# Reading the interface between a minibinder and FliS

The target is the flagellar export chaperone FliS from Hyphomicrobiales: MFYEQARRSYENQETNFVEQTEDQHEIVRLILKELRKHLTIIVSDREIELSEQARHYSKAFTALHLLLSSIDTEKGGEISENLVTLYLYIQQQLIDGRTREEFTGDKNIVNIVADLLEAWENIR

The starting binder is a 65-residue, three-helix minibinder: SEEEEKIEEAVEQFKELEKEANEKLDKADSMDDVLEIIMEVAAGLSEVLKKVPSALFAFAKALLQ

Co-folded model of the target and the binder:
């Protein structure tokens, strides 16, 4: 029940009404799509200008930071901790894989985010 | 309302951080420089979110623009 527990982790931001909870679901979905988009470009084999790669890195890091900031680990328990670990893994791969020529980190991070997005879309 | 004004101020701070970061990123000479700039932005965002936690979703909307 990974996706249901992930949804509960985000809902632990207790200022939310039911409408805010539905807005939260849409916002998380859009952030995951944005993250997937930029990660796909970052891990690609194509050569891109430094400034273009920098923009994709900036967008991916901002997306990860917002996702991490949205998790209440005190109330979300083990599942929230697993999400934090997963997002930090992706962030670390971006840090470690940074080179001017090509991304040398784990390219599977794109698949990780795609799977999260699919799971998130199936829990309405 | 006071909370809405706090959120609007936080969003303005976020957008200013992003604008300043983009200017620095345009001048960056290496991915190490890029990472330093990005980490500085993350720290700034964290400070704003500590003051106005309710701004989180407004920040998410700003990211998509």

The site is mostly helical. Binder helix 2 runs from a patch around target Leu50, Tyr57 and Arg98, past Phe61, to His65. Helix 3 covers target Ile27, Ile31 and Leu66, while helix 1 reaches target Lys59 and Thr62. All structures and outcomes here come from computation, not measurement.

Each variant is compared with the parent sequence, the best design so far. Mutations are always in the binder and carry forward only where stated.

## Hydrophobic and polar contacts of helices 2 and 3

Q: What happens on changing leucine 63 to glycine?

A: The mutation is predicted to be harmless, with no advantage. Gly63 keeps the backbone hydrogen bond to target Lys59 but gives up leucine's packing against Lys59, Thr62, Ala63 and Leu66. New contacts, binder Asn22 with target Arg55 and binder Leu64 with target Ile31, may compensate.

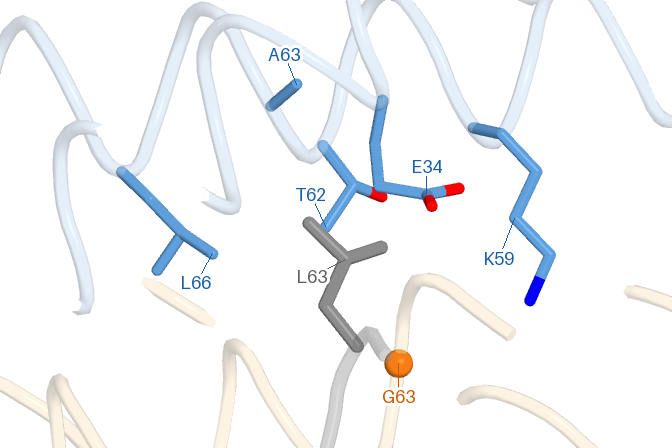
Leucine 63 (gray) to glycine (orange), with target Lys59, Thr62 and Leu66 in blue. Throughout, dashed lines are the polar contacts of just the one model drawn; a bond that most other predictions lack is treated as absent in the text.

Q: How does valine 34 to arginine fare?

A: Predicted affinity falls sharply. Val34 rests against target Ala54, whereas the variant cannot be placed reliably on FliS. A long, charged side chain probably suits this close, nonpolar contact poorly.

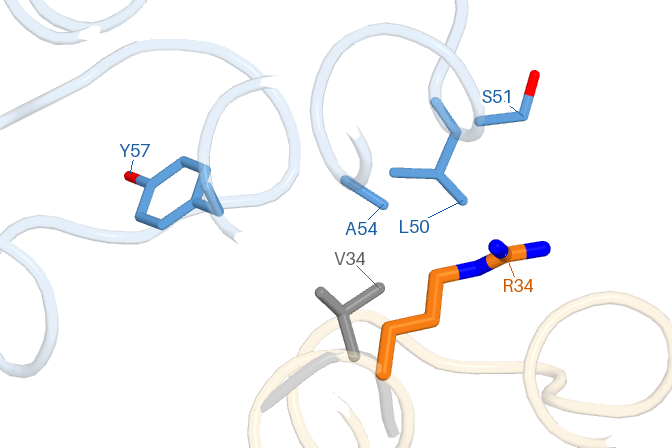
Valine 34 to arginine, near target Leu50, Ala54 and Tyr57.

Q: What about aspartate 29 to phenylalanine with serine 46 to asparagine?

A: Predicted affinity holds steady. Binder position 29 only grazes the target either way, and Asn46 preserves serine's hydrogen bond to target His65. A salt bridge appears between binder Asp26 and target Arg55, without net benefit.

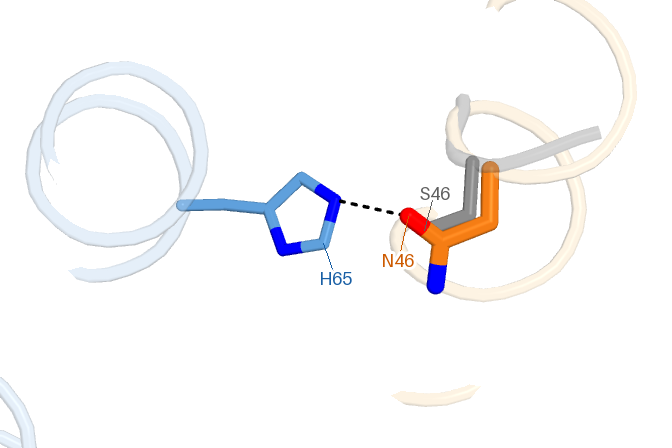
Serine 46 to asparagine, beside target His65.

Q: What follows from leucine 35 to phenylalanine plus isoleucine 38 to methionine?

A: The pair is predicted to impair binding. Met38 keeps isoleucine's partners, but Phe35 loses target Phe61, and binder Phe59 leaves target Leu66. Both replacements are hydrophobic, so shape may be the problem, though neither can be blamed alone.

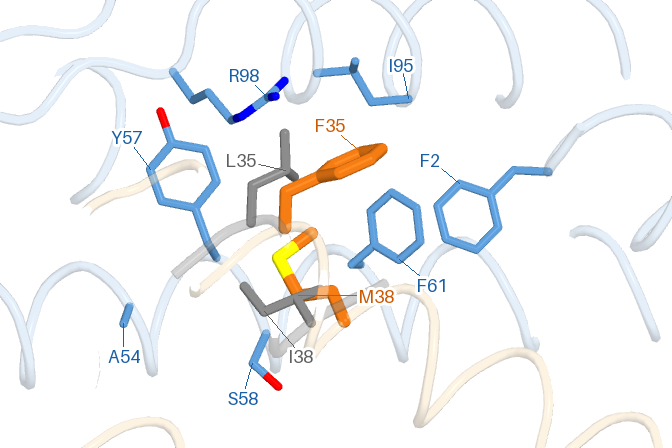
Leucine 35 to phenylalanine and isoleucine 38 to methionine, around target Tyr57, Phe61 and Ile95.

## The first turns of helix 2, with helix 3

Q: What is the effect of alanine 28 to valine with methionine 31 to asparagine?

A: This variant underperforms badly in silico. Met31 lies against target Leu50, Gln53, Tyr57 and Arg98; the shorter, polar Asn31 makes only a backbone hydrogen bond to Arg98. The binder shifts, and its Asp32 loses a salt bridge to that arginine. Since Ala28 hardly contacts the target, position 31 is the likelier cause.

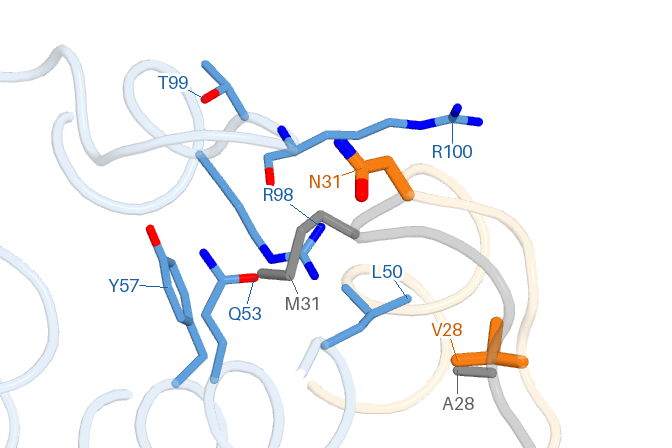
Methionine 31 to asparagine and alanine 28 to valine, near target Leu50, Tyr57 and Arg98.

Q: And alanine 28 to methionine with leucine 63 to glutamine?

A: Together they are expected to reduce affinity. Position 28 stays peripheral, while Gln63 loses leucine's packing and backbone hydrogen bond. Binder Phe14 and Glu18 also part from target Thr62 and Lys59. Because glycine is tolerated at 63, lost packing there seems an incomplete explanation; the polar amide may disturb its neighbors.

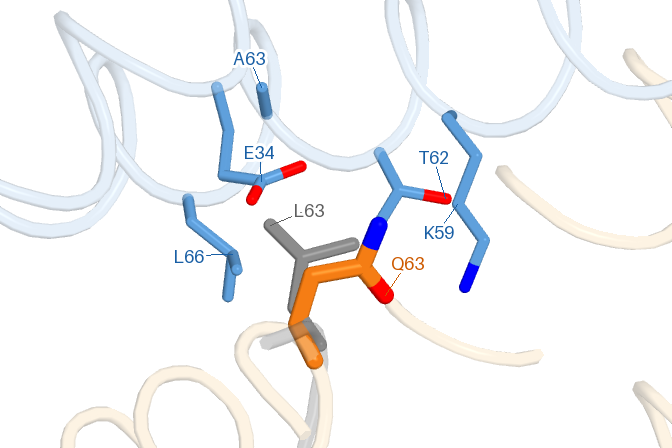
Leucine 63 to glutamine, among target Lys59, Thr62 and Leu66.

Q: How do methionine 31 to glutamate and serine 46 to alanine perform together?

A: Predicted affinity drops steeply, leaving no dependable model of the complex. Glutamate puts a charge where methionine packs, and alanine lacks the hydroxyl that bonds to target His65. Either could contribute.

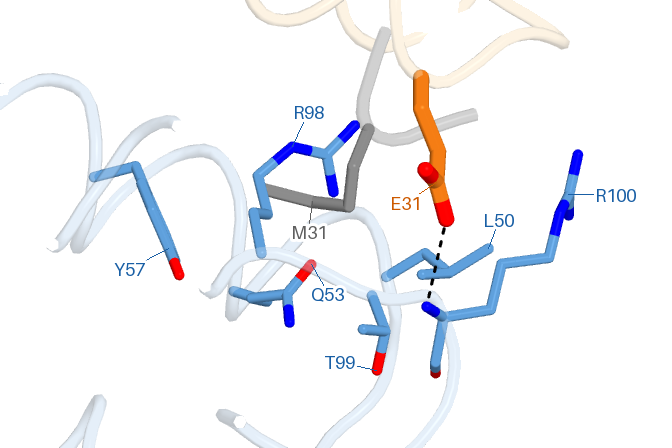
Methionine 31 to glutamate, near target Leu50, Tyr57 and Arg98.

Q: What comes of aspartate 32 to proline with methionine 39 to tryptophan?

A: The combination is predicted to be very harmful, and the binder's placement becomes uncertain. Proline cannot form aspartate's salt bridge to target Arg98, and tryptophan may be too bulky where Met39 meets target Phe61.

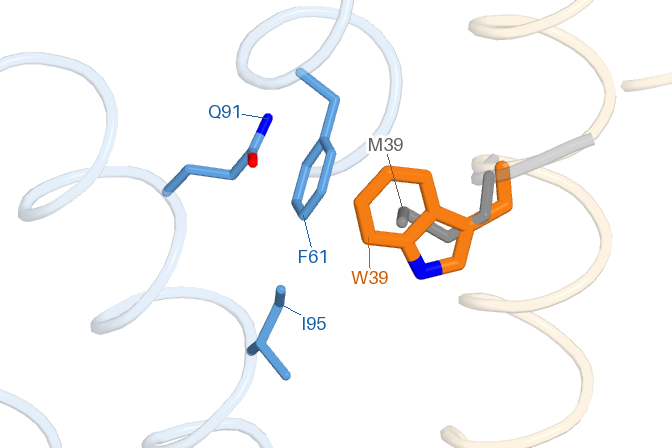
Methionine 39 to tryptophan, beside target Phe61, Gln91 and Ile95.

Q: What about methionine 31 to tyrosine with phenylalanine 57 to asparagine?

A: These are expected to reduce affinity greatly, and no trustworthy arrangement emerges. A rigid ring may not fit where flexible Met31 does, while asparagine probably cannot replace the hydrophobic contact of binder Phe57 with target Gln24 and Ile27.

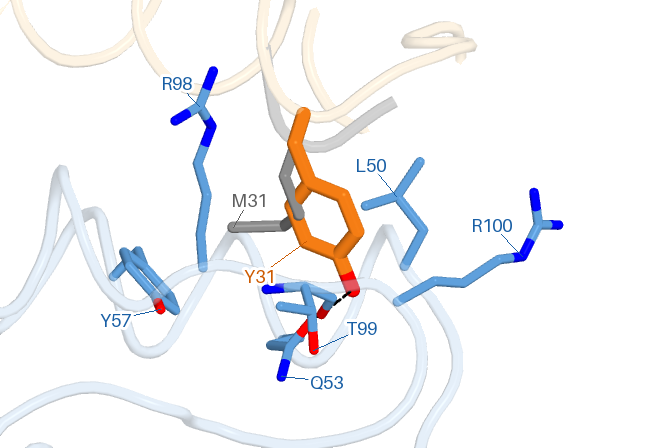
Methionine 31 to tyrosine, near target Gln53, Tyr57 and Arg98.

Q: What does isoleucine 38 to tyrosine do alone?

A: It is predicted to impair binding. Ile38 sits against target Tyr57, Ser58 and Phe61. Tyrosine keeps only Phe61 of these, reaching instead to target His65 and hydrogen bonding to Gln91. The new contacts apparently do not repay the loss of isoleucine's compact fit.

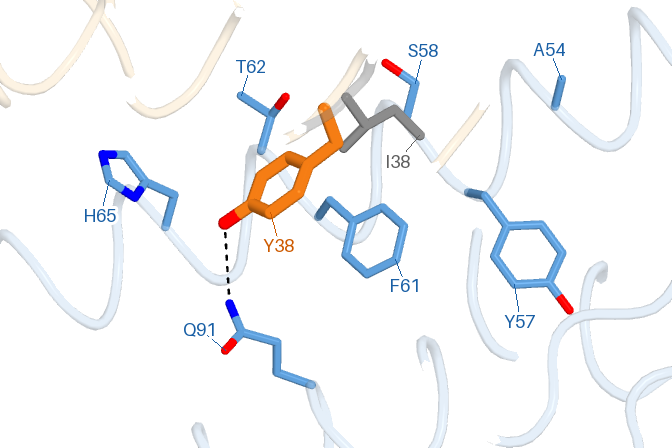
Isoleucine 38 to tyrosine, with target Tyr57, Phe61, His65 and Gln91.

Q: How does methionine 31 to aspartate fare alongside alanine 60 to arginine?

A: Predicted affinity plunges, with no reliable structure to inspect. Both mutations bring charge to packing sites, Met31 against target Leu50 and Tyr57, and Ala60 against target Ile31. Burying either charge could be costly.

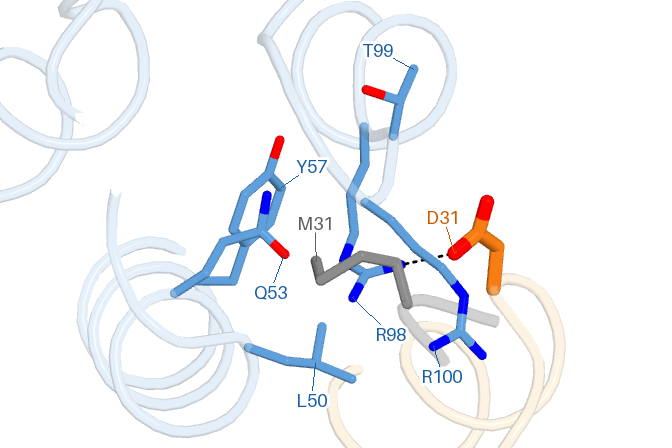
Methionine 31 to aspartate, near target Leu50, Tyr57 and Arg98.

## Around target Phe61, Leu66 and Arg98

Q: What results from methionine 39 to leucine with alanine 42 to leucine?

A: Predicted affinity rises, and this variant becomes the parent sequence. Leu39 gives up methionine's contact with target Phe61, but Leu42 settles against target Phe61 and His65, where alanine only brushes the histidine. Covering these rings plausibly explains the gain, although neither mutation is tested alone.

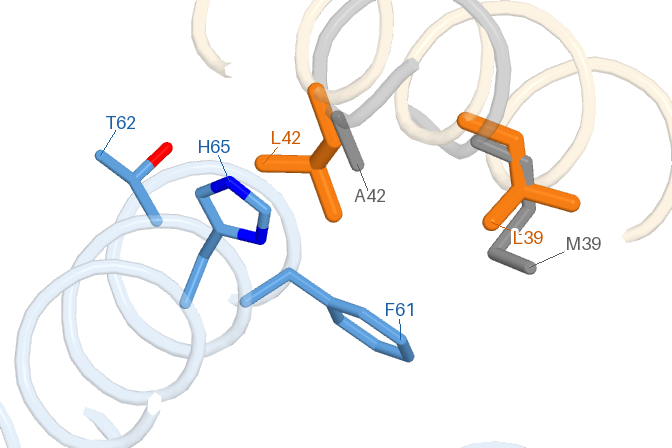
Alanine 42 to leucine and methionine 39 to leucine, with target Phe61, Thr62 and His65.

Q: What happens with aspartate 32 to serine?

A: The mutation is predicted to be harmful. The salt bridge to target Arg98 disappears, and the short, neutral serine finds no lasting partner. This single change suggests that the charge pair matters.

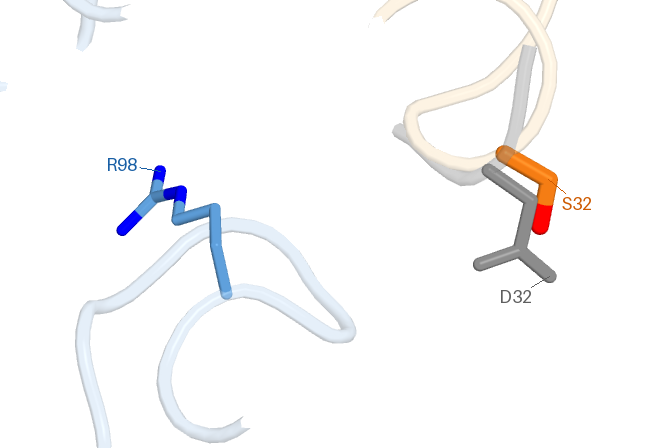
Aspartate 32 to serine, beside target Arg98.

Q: And phenylalanine 59 to valine?

A: It is expected to enhance affinity and joins the parent sequence. Val59 only skims target Leu66, which phenylalanine leans on. Binder Leu45 takes up contact with Leu66 as binder Leu56 loses it, and binder Leu64 gains target Ile31. The smaller side chain may let the helices seat differently.

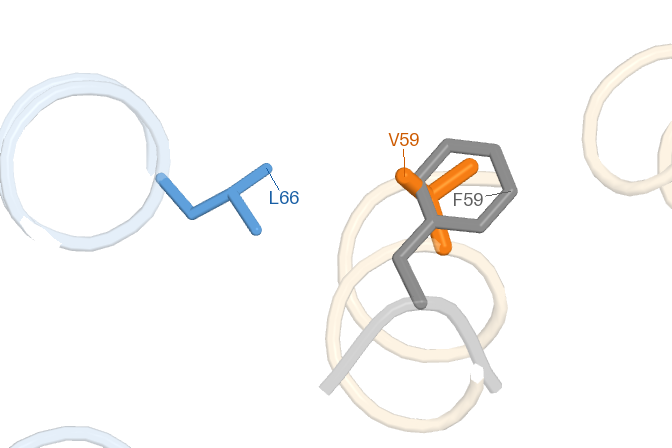
Phenylalanine 59 to valine, beside target Leu66.

Q: What do valine 41 to methionine and leucine 63 to phenylalanine do together?

A: They are predicted to improve binding, and both enter the parent sequence. Phe63 loses the backbone hydrogen bond but keeps leucine's packing partners and adds target Glu34. Met41 lightly approaches target Ser58 and Thr62, where valine makes no stable contact. The broad ring may fill its site better, but nearby contacts also rearrange, and the credit cannot be divided.

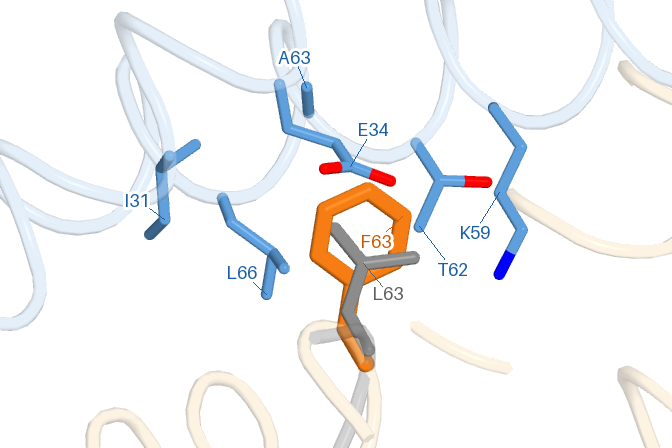
Leucine 63 to phenylalanine, among target Glu34, Lys59, Thr62 and Leu66.

Q: How does leucine 42 to methionine compare?

A: Predicted affinity is essentially unchanged, so leucine stays. Both side chains contact target Phe61, Thr62 and His65, suggesting that either medium-sized hydrophobic residue serves.

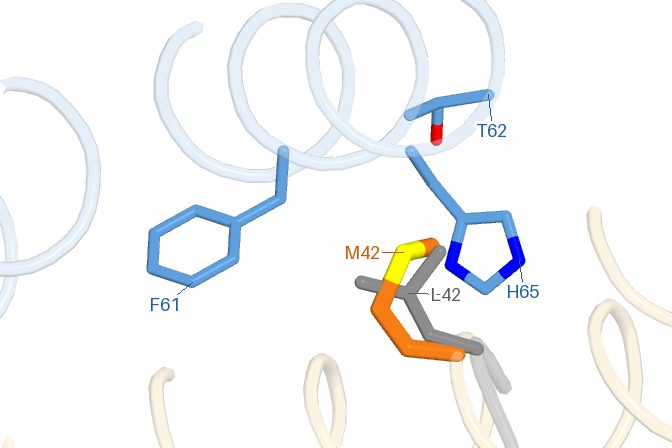
Leucine 42 to methionine, with target Phe61, Thr62 and His65.

Q: With binder Leu42 now nearby, what does isoleucine 38 to tyrosine do?

A: It again underperforms in silico. Tyr38 hydrogen bonds to the backbone of target Phe61 but abandons Tyr57 and Ser58, while binder Leu42 loses target Phe61 and Thr62. The ring again seems a poorer fit, and here may also crowd its neighbor.

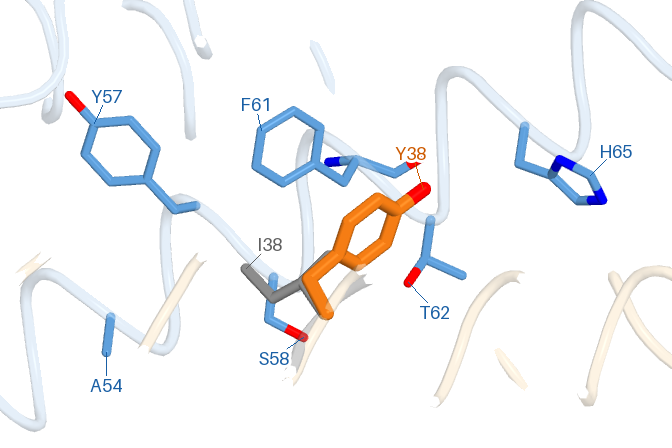
Isoleucine 38 to tyrosine, with target Tyr57, Ser58, Phe61 and Thr62.

Q: What about valine 34 to glutamate with leucine 45 to glutamine?

A: Predicted affinity falls. Binder Glu34 keeps target Ala54, adds Leu50 and forms a salt bridge with Arg98, but binder Asp32 loses its own bridge, and binder Met31 slips off target Gln53 and Tyr57. Gln45 retains little of leucine's contact with target His65. The variant appears to trade one charge pair for another while sacrificing useful packing.

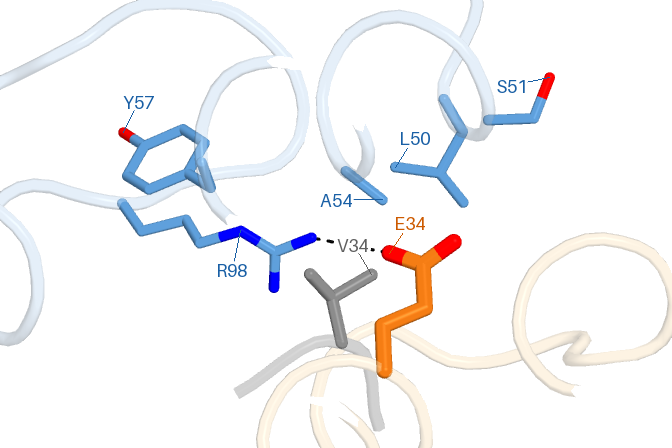
Valine 34 to glutamate, near target Leu50, Ala54 and Arg98.

## The whole interface

The best design combines methionine 39 to leucine, valine 41 to methionine, alanine 42 to leucine, phenylalanine 59 to valine and leucine 63 to phenylalanine. It far outperforms the start in silico, with a confidently modelled interface.

Its sequence is: SEEEEKIEEAVEQFKELEKEANEKLDKADSMDDVLEIILEMLAGLSEVLKKVPSALFAVAKAFLQ

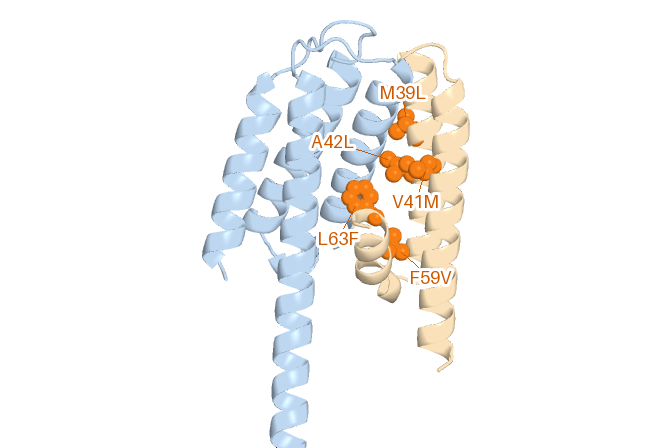
The final complex, with the target pale blue, the binder pale orange and side chains differing from the start as orange spheres.

The predictions favor a hydrophobic stripe along binder helix 2: flexible Met31 by target Leu50 and Tyr57, small Val34 on target Ala54, aliphatic Leu35 and Ile38 around target Phe61, and leucine or methionine at 42 joining Leu45 on target His65. Beside the stripe, they favor aspartate at 32 for target Arg98 and accept serine or asparagine at 46.

On binder helix 3, the preferred design pairs small Val59 with aromatic Phe63, while Leu56, Phe57 and Leu64 extend the packing. Binder Glu18, Asp26 and Lys61 add salt bridges to target Lys59, Arg55 and Asp23, respectively.

The predictions argue against arginine at binder position 34, tyrosine at 38 and removing the charge at 32. Less directly, through paired mutations, they discourage polar or charged replacements at 31, 45, 57, 60 and 63, and large rings at 35 and 39. On this surface, a new hydrogen bond or salt bridge is not expected to make up for disrupted hydrophobic packing.